Design review of a nanobody against a Microbacteriaceae antitoxin protein

The nanobody covered a mostly helical surface of an antitoxin Xre/MbcA/ParS toxin-binding domain-containing protein from Microbacteriaceae, where exposed hydrophobic side chains lay beside a loop bearing charged ones. All structures and binding effects here were predicted by a model, and experiments might show otherwise.

Target sequence: MNASLLGQDDPGNLVREGLERDTVAVREALRAVWIGPVIDRWLQSSNAFLDGARPIDVLMANDLKSVMDTVGQEVGGGYQ

Starting nanobody: QVQLVESGGGLVQPGGSLRLSCAASGFTFSGYIFNWYRQVPGQGLEWVTSIRYDGKTRYADSVKGRFTVSRDNPKSTVSLQMNSLKPEDTGVYYCMAYHYDDYPIFHWGQGTQVTVSS

Modelled complex:
């Protein structure tokens, strides 16, 4: 029995924790090509590969895969 | 004070339809992004759909083509039309909203139960 099931798993905490974890994963992937401040600006900027959504908003939607696919376009396509 | 109240959940047979509503009060709708999540007790949240302040929508692959999210700014409501329901759609559905510039303030409803079973 997971102790977190005993009434501590409210939706807000789950989203917040997931967002923190997913943001770390995205930052690690982008550090191959960008410094931190550039990564931060990218996370909060409208992105055409995400149909105009900001990567941070897509992470809020618990869709790390779409964001990581977009990261692959940035890294695999070279300078953008 | 921002409040979100979900309604419209219930028991429905497979293949049926339900329409969920998220009634919002305490703010103007502009600038807000709305999400629907669902949860089976004891498991993580699953993102279902989003509707942005500009009206664009996104859907999880598992619901695409069957669910439609919409917003009615004059009535301050966001609706989720769920068609062709399957047992795997069962869960507690939560409406969540946040303002574009007001991170990390998230507003959550209390949840509404949807059960798809024969």
């Amino acid at each position: 029995m997971n102790a977190s099931l005993l009434g501590q798993d409210d939706p807000g905490n789950l989203v917040r924790e997931g967002l923190e974890r997913d943001t770390v994963a995205v930052r690690e992937a982008l550090r191959a090509v960008w410094i931190g401040p550039v990564i931060d600006r990218w996370l909060q900027s409208s992105n055409a590969f995400l149909d105009g959504a900001r990567p941070i908003d897509v992470l809020m939607a618990n869709d790390l895969k779409s964001v990581m696919d977009t990261v692959g376009q940035e890294v695999g396509g070279g300078y953008q | 004070q921002v409040q979100l109240v979900e309604s419209g959940g219930g028991l429905v047979q497979p293949g049926g339809s339900l329409r969920l509503s998220c009634a919002a009060s305490g703010f103007t709708f502009s600038g807000y992004i709305f999400n629907w999540y669902r949860q089976v007790p004891g498991q993580g949240l699953e993102w279902v759909t989003s509707i942005r302040y500009d009206g664009k929508t996104r859907y999880a692959d598992s619901v695409k083509g069957r669910f439609t999210v919409s917003r009615d700014n004059p009535k301050s409501t966001v609706s989720l039309q769920m068609n062709s329901l399957k047992p795997e759609d069962t869960g507690v559905y939560y409406c969540m909203a946040y303002h574009y510039d007001d991170y990390p303030i998230f507003h959550w409803g209390q949840g509404t139960q949807v059960t798809v079973s024969s």

At the start, the binder's framework residues Tyr37, Leu45, Tyr94 and Trp108 covered the target helix from Pro11 to Val15, and its Trp47 lay on target Ala61 and Asn62. Binder CDR2 reached residues between target Asp51 and Asp63, while CDR3 lay around target Asp57 and Met60. Numbering is sequential along each chain and follows no antibody scheme.

The first mutant changed arginine 52 to serine and arginine 58 to threonine in CDR2. Arg52 had hydrogen-bonded to the target's Asp51 backbone and touched Ala53, while Arg58 had rested on target Val58 and formed a salt bridge with Asp63. The mutant was predicted to bind much more weakly and had no reliable pose. The short replacements probably could not span the same gaps.

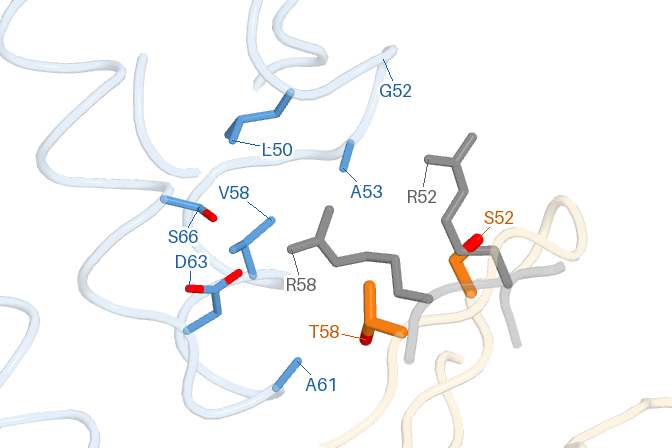
Arginine 52 to serine and arginine 58 to threonine, with old side chains gray, new ones orange, and target residues including Ala53, Val58 and Asp63 blue. Only one of the repeated predictions is pictured each time, with dashes for its possible hydrogen bonds; the text counts only contacts that most of the models share.

In CDR3, proline 104 to leucine was paired with isoleucine 105 to serine. Pro104 had grazed target Arg16, and Ile105 had made no lasting contact. The predicted effect was positive, and this became the current lead. Leu104 only brushed target Leu19, but binder Tyr103 gained contact with target Gln44, and binder Phe106 with target Val15, while binder Arg52 lost its bond to Asp51. The benefit may have come from a resettling of the loop.

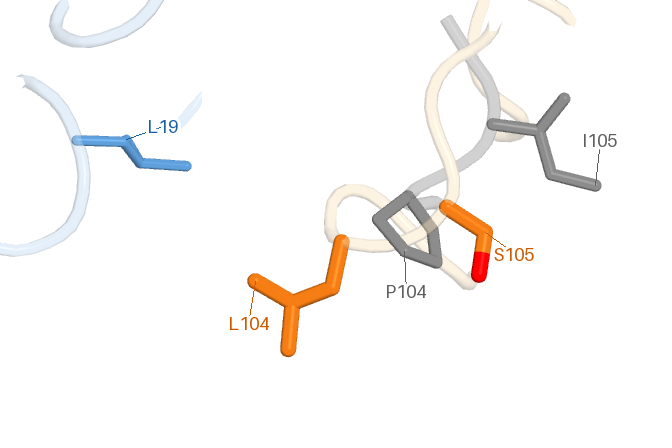
Proline 104 to leucine and isoleucine 105 to serine, with target Leu19.

Next came arginine 52 to tyrosine and, in CDR3, tyrosine 98 to phenylalanine. Arg52 had by now bonded to the target's Gly52 backbone, and Tyr98 had hydrogen-bonded to target Asp57 and touched Met60. This pair was predicted to bind more weakly than the current lead. Tyr52 lay against target Ala53 and Asp57, and Phe98 against Asp57 and Met60. Losing the hydroxyl that bonded to Asp57 was a plausible cause, though it was not tested alone.

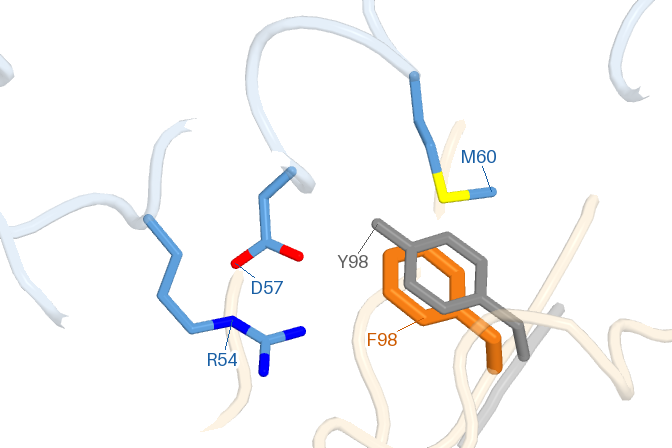
Tyrosine 98 to phenylalanine, with target Arg54, Asp57 and Met60.

Another mutant combined tyrosine 103 to phenylalanine with leucine 104 to tyrosine. Tyr103 had nestled among target Leu19, Gln44, Ile56 and Met60, with Leu104 just reaching Leu19. The predicted effect was negative. Phe103 kept only Gln44 and Ile56, and the contact between Tyr104 and Leu19 apparently did not compensate.

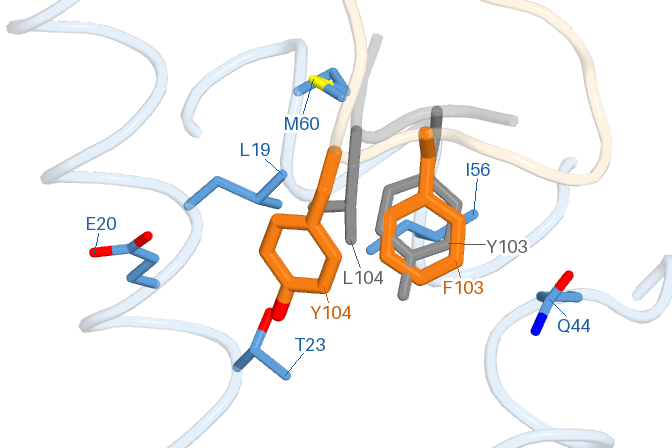
Tyrosine 103 to phenylalanine and leucine 104 to tyrosine, with target Leu19, Gln44, Ile56 and Met60.

Tyrosine 103 to glutamate was tried with phenylalanine 106 to tyrosine. Tyr103 had occupied the same patch, and Phe106 had touched target Gly12, Val15, Arg16 and Met60. Predicted binding was far weaker. Glu103 formed a salt bridge with target Arg54 and touched Ile56, and Tyr106 hydrogen-bonded to target Arg16 and the Gly12 backbone. Both lost Met60, suggesting that new polar bonds were a poor exchange for hydrophobic cover.

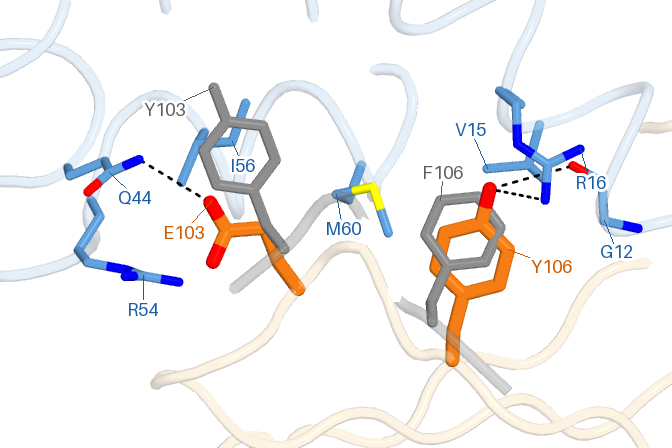
Tyrosine 103 to glutamate and phenylalanine 106 to tyrosine, with target Gly12, Arg16, Arg54 and Met60.

Arginine 52 to asparagine then accompanied tyrosine 100 to histidine in CDR3. Arg52 had bonded to the target's Gly52 backbone, and Tyr100 had used its own backbone to bond to target Arg54. This mutant was predicted to bind more tightly and became the current lead. Asn52 made no stable contact, His100 kept the backbone bond, and binder Arg58 gained a hydrogen bond to the target's Asp57 backbone. That new bond may have contributed.

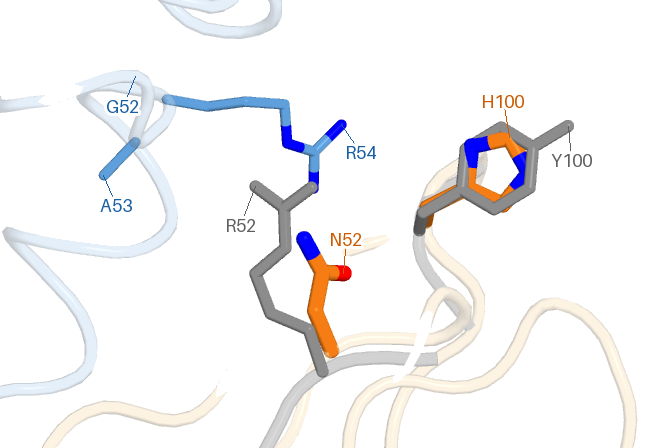
Arginine 52 to asparagine and tyrosine 100 to histidine, with target Gly52, Ala53 and Arg54.

Two CDR3 mutations followed, aspartate 101 to arginine and phenylalanine 106 to serine. Asp101 had no regular partner, whereas Phe106 had lain on target Val15, Arg16 and Met60. The predicted effect was positive, so both were carried into the current lead. Neither new residue held a contact with the target, and the contacts did not explain the gain.

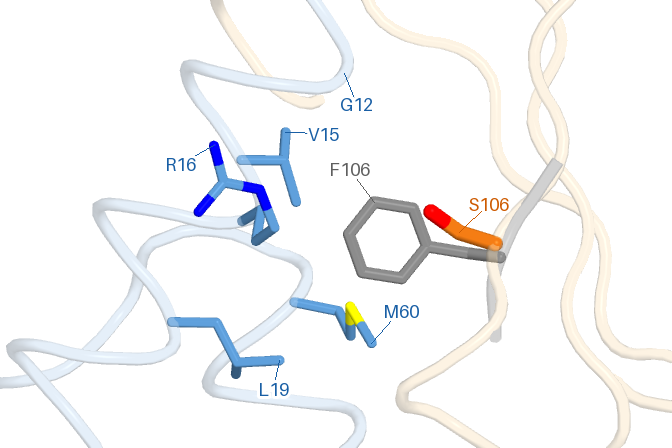
Phenylalanine 106 to serine, with target Val15, Arg16 and Met60.

Lysine 56 to asparagine, in CDR2, was combined with tyrosine 103 to leucine. Lys56 had hydrogen-bonded to the target's Asp51 backbone, and Tyr103 still spanned target Leu19, Gln44, Ile56 and Met60. The mutant was predicted to bind much more weakly. Asn56 scarcely reached Asp51, and Leu103 kept only Ile56 and Met60. The pose shifted, with binder Arg58 trading the target's Asp57 backbone for a salt bridge to Asp63, and binder Met96 meeting target Met60. Both replacements may have been too short.

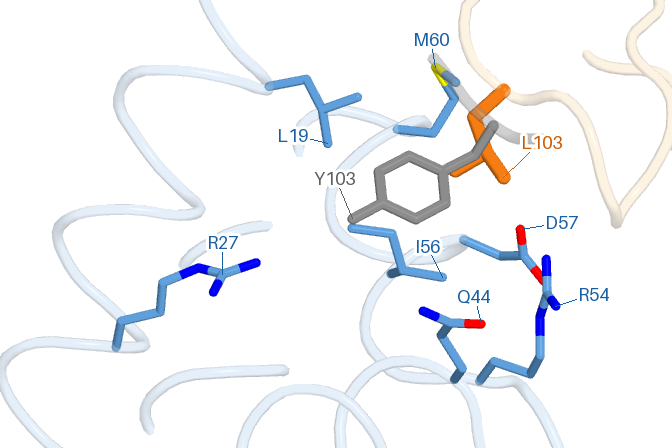
Tyrosine 103 to leucine, with target Leu19, Gln44, Ile56 and Met60.

Histidine 100 to aspartate and tyrosine 103 to aspartate altered the residues that met target Arg54 and the patch around Ile56, respectively. The predicted effect was strongly negative. Asp100 preserved the backbone bond, but Asp103 touched only target Met60. A small charged group probably suited that largely hydrophobic patch poorly.

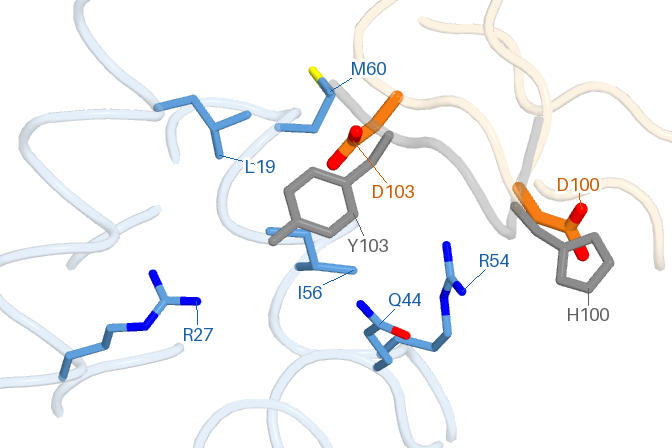
Histidine 100 to aspartate and tyrosine 103 to aspartate, with target Arg54, Ile56 and Met60.

The next pair was arginine 58 to glutamine and histidine 100 to tyrosine. Arg58 had bonded to the target's Asp57 backbone, and the His100 backbone to target Arg54. Much weaker binding was predicted. Tyr100 retained its bond while Gln58 fell out of steady contact, which pointed to the missing arginine.

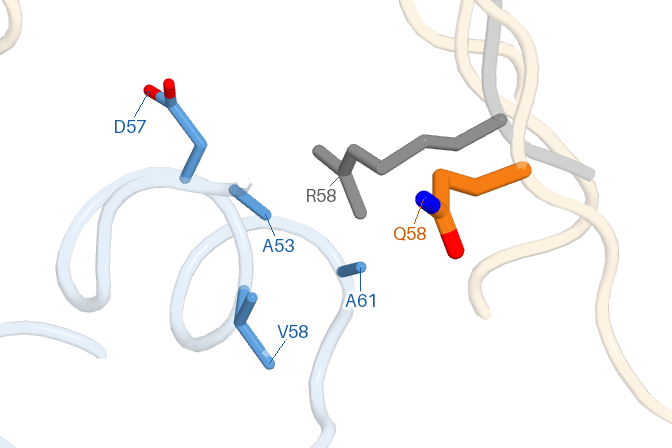
Arginine 58 to glutamine, with target Asp57, Val58 and Ala61.

Arginine 58 to aspartate and tyrosine 98 to serine replaced two hydrogen-bond partners of target Asp57, of which Tyr98 had also touched Met60. The predicted effect was large and negative, and no dependable pose emerged. An acid near Asp57 would probably be repelled, and serine would lack tyrosine's reach.

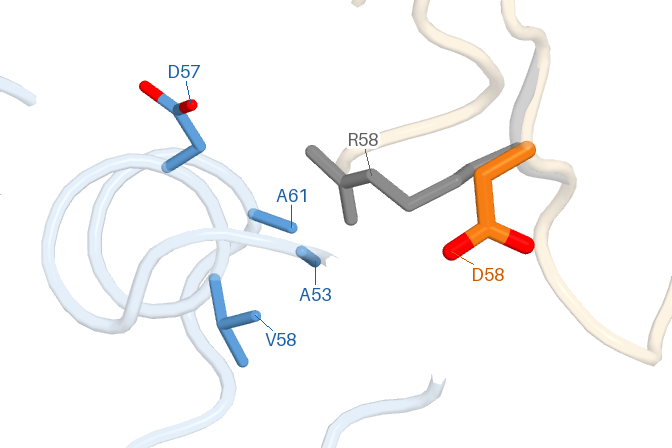
Arginine 58 to aspartate, laid onto the current lead's pose, with target Asp57, Val58 and Ala61.

Arginine 58 to isoleucine came with tyrosine 103 to phenylalanine. Arg58 had held the target's Asp57 backbone, and Tyr103 had covered target Leu19, Gln44, Ile56 and Met60. This mutant was predicted to bind far more weakly. Phe103 kept all those neighbours, while Ile58 merely grazed target Ala61. The lost arginine bond seemed the likelier cause, although the tyrosine hydroxyl may also have mattered.

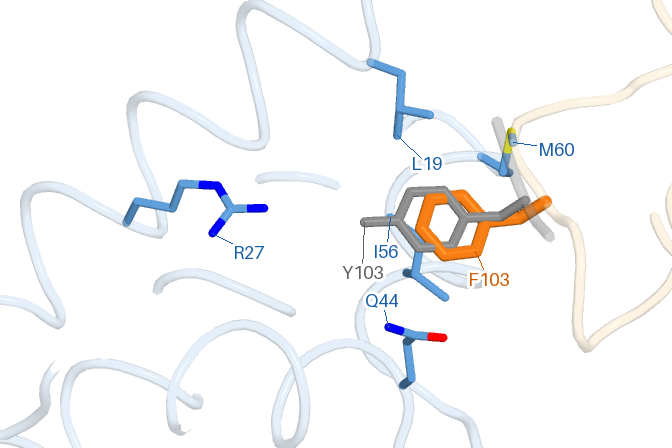
Tyrosine 103 to phenylalanine, with target Leu19, Gln44, Ile56 and Met60.

Glycine 31 to aspartate, in CDR1, was paired with histidine 100 to tyrosine. Gly31 had made no lasting contact, and His100 had bonded to target Arg54. Predicted binding was essentially unchanged, and the current lead stayed. Asp31 found no partner, and Tyr100 kept the backbone bond. Position 100 thus appeared to accept either ring, strengthening the case against glutamine at 58 earlier.

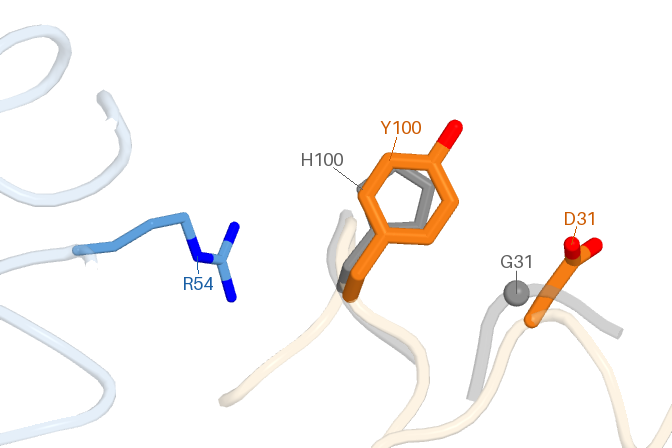
Glycine 31 to aspartate and histidine 100 to tyrosine, with target Arg54.

Tyrosine 98 to arginine and tyrosine 103 to serine replaced two rings on target Met60, one also bonded to Asp57 and the other touching Leu19, Gln44 and Ile56. The predicted effect was strongly negative, and the binder could not be placed reliably. Any attraction between arginine and Asp57 apparently failed to make up for the rings.

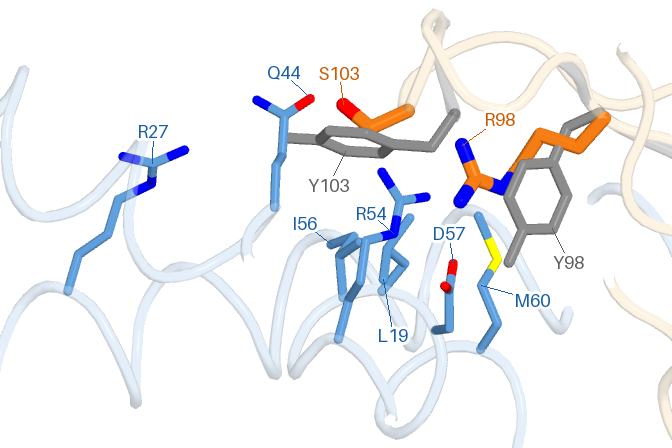
Tyrosine 98 to arginine and tyrosine 103 to serine, laid onto the current lead's pose, with target Ile56, Asp57 and Met60.

In CDR2, lysine 56 to glutamine joined arginine 58 to aspartate. The old residues had bonded to the target backbone at Asp51 and Asp57, respectively. The mutant was predicted to bind much more weakly, with its pose left uncertain. Removing two positive charges and adding a negative one probably clashed with this acidic stretch.

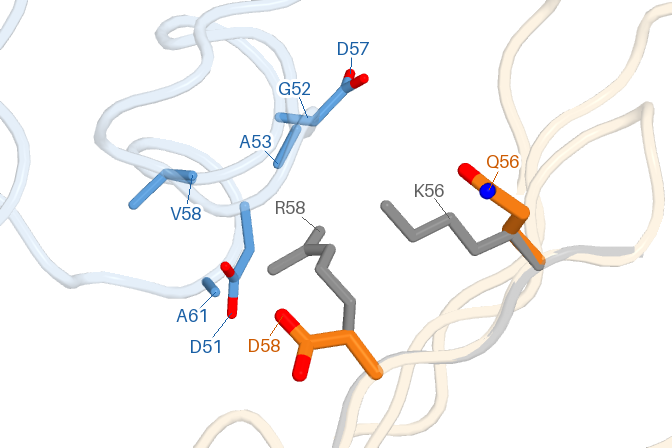
Lysine 56 to glutamine and arginine 58 to aspartate, laid onto the current lead's pose, with target Asp51 and Asp57.

Tyrosine 98 to arginine was also tried with tyrosine 103 to asparagine, changing the rings that met target Asp57, Met60 and the patch around Ile56. Predicted binding fell sharply, and there was no trustworthy pose to inspect. Asparagine, like serine, was presumably too small and polar, though the shared arginine could have explained both results.

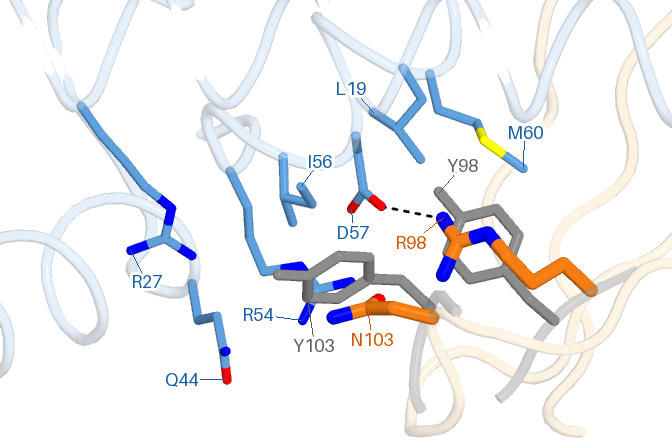
Tyrosine 98 to arginine and tyrosine 103 to asparagine, with target Ile56, Asp57 and Met60.

Another mutant joined tyrosine 98 to arginine with histidine 100 to phenylalanine. Tyr98 had engaged target Asp57 and Met60, and His100 target Arg54. It was predicted to bind far more weakly and gave no settled pose. Since binder Tyr103 remained and position 100 had tolerated a similar ring, the mutation at 98 was the likelier cause.

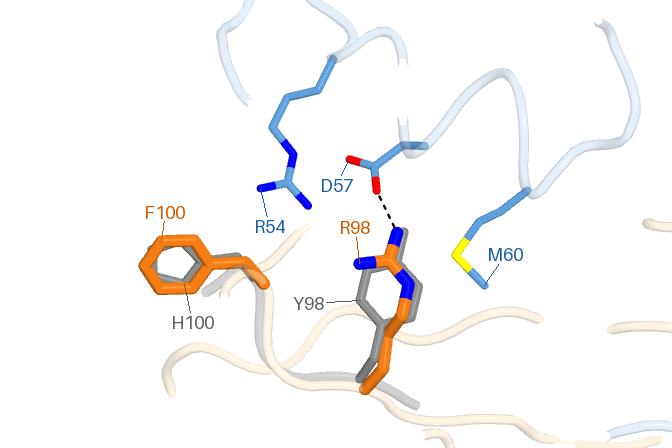
Tyrosine 98 to arginine and histidine 100 to phenylalanine, with target Arg54, Asp57 and Met60.

The best design overall carried arginine 52 to asparagine, tyrosine 100 to histidine, aspartate 101 to arginine, proline 104 to leucine, isoleucine 105 to serine and phenylalanine 106 to serine. It was predicted to bind much more tightly than the starting nanobody, with a confidently modelled interface.

Final nanobody: QVQLVESGGGLVQPGGSLRLSCAASGFTFSGYIFNWYRQVPGQGLEWVTSINYDGKTRYADSVKGRFTVSRDNPKSTVSLQMNSLKPEDTGVYYCMAYHHRDYLSSHWGQGTQVTVSS

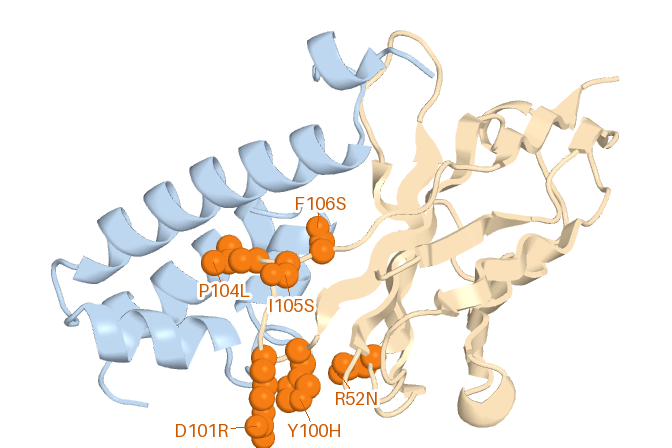
The whole final complex, with the target pale blue, the binder pale orange and side chains that differ from the start as orange spheres.

The predictions favored two tyrosines in the binder's CDR3: Tyr98 to hydrogen-bond to target Asp57 while covering Met60, and Tyr103 to span target Leu19, Gln44, Ile56 and Met60. In CDR2 they favored long, positive side chains, with Arg58 and, less certainly, Lys56 reaching the target backbone at Asp57 and Asp51. Binder position 100 met target Arg54 through its backbone and accepted histidine or tyrosine, while binder positions 52 and 106 did not need large side chains. Framework residues Tyr37, Leu45, Trp47, Tyr94 and Trp108 covered target Pro11, Gly12, Val15 and Ala61, but were never varied. Because mutations came in pairs, these individual preferences remained inferences. The predictions argued against acidic or shorter residues at binder position 58, small or charged ones at 98 and 103, and even phenylalanine in place of either tyrosine.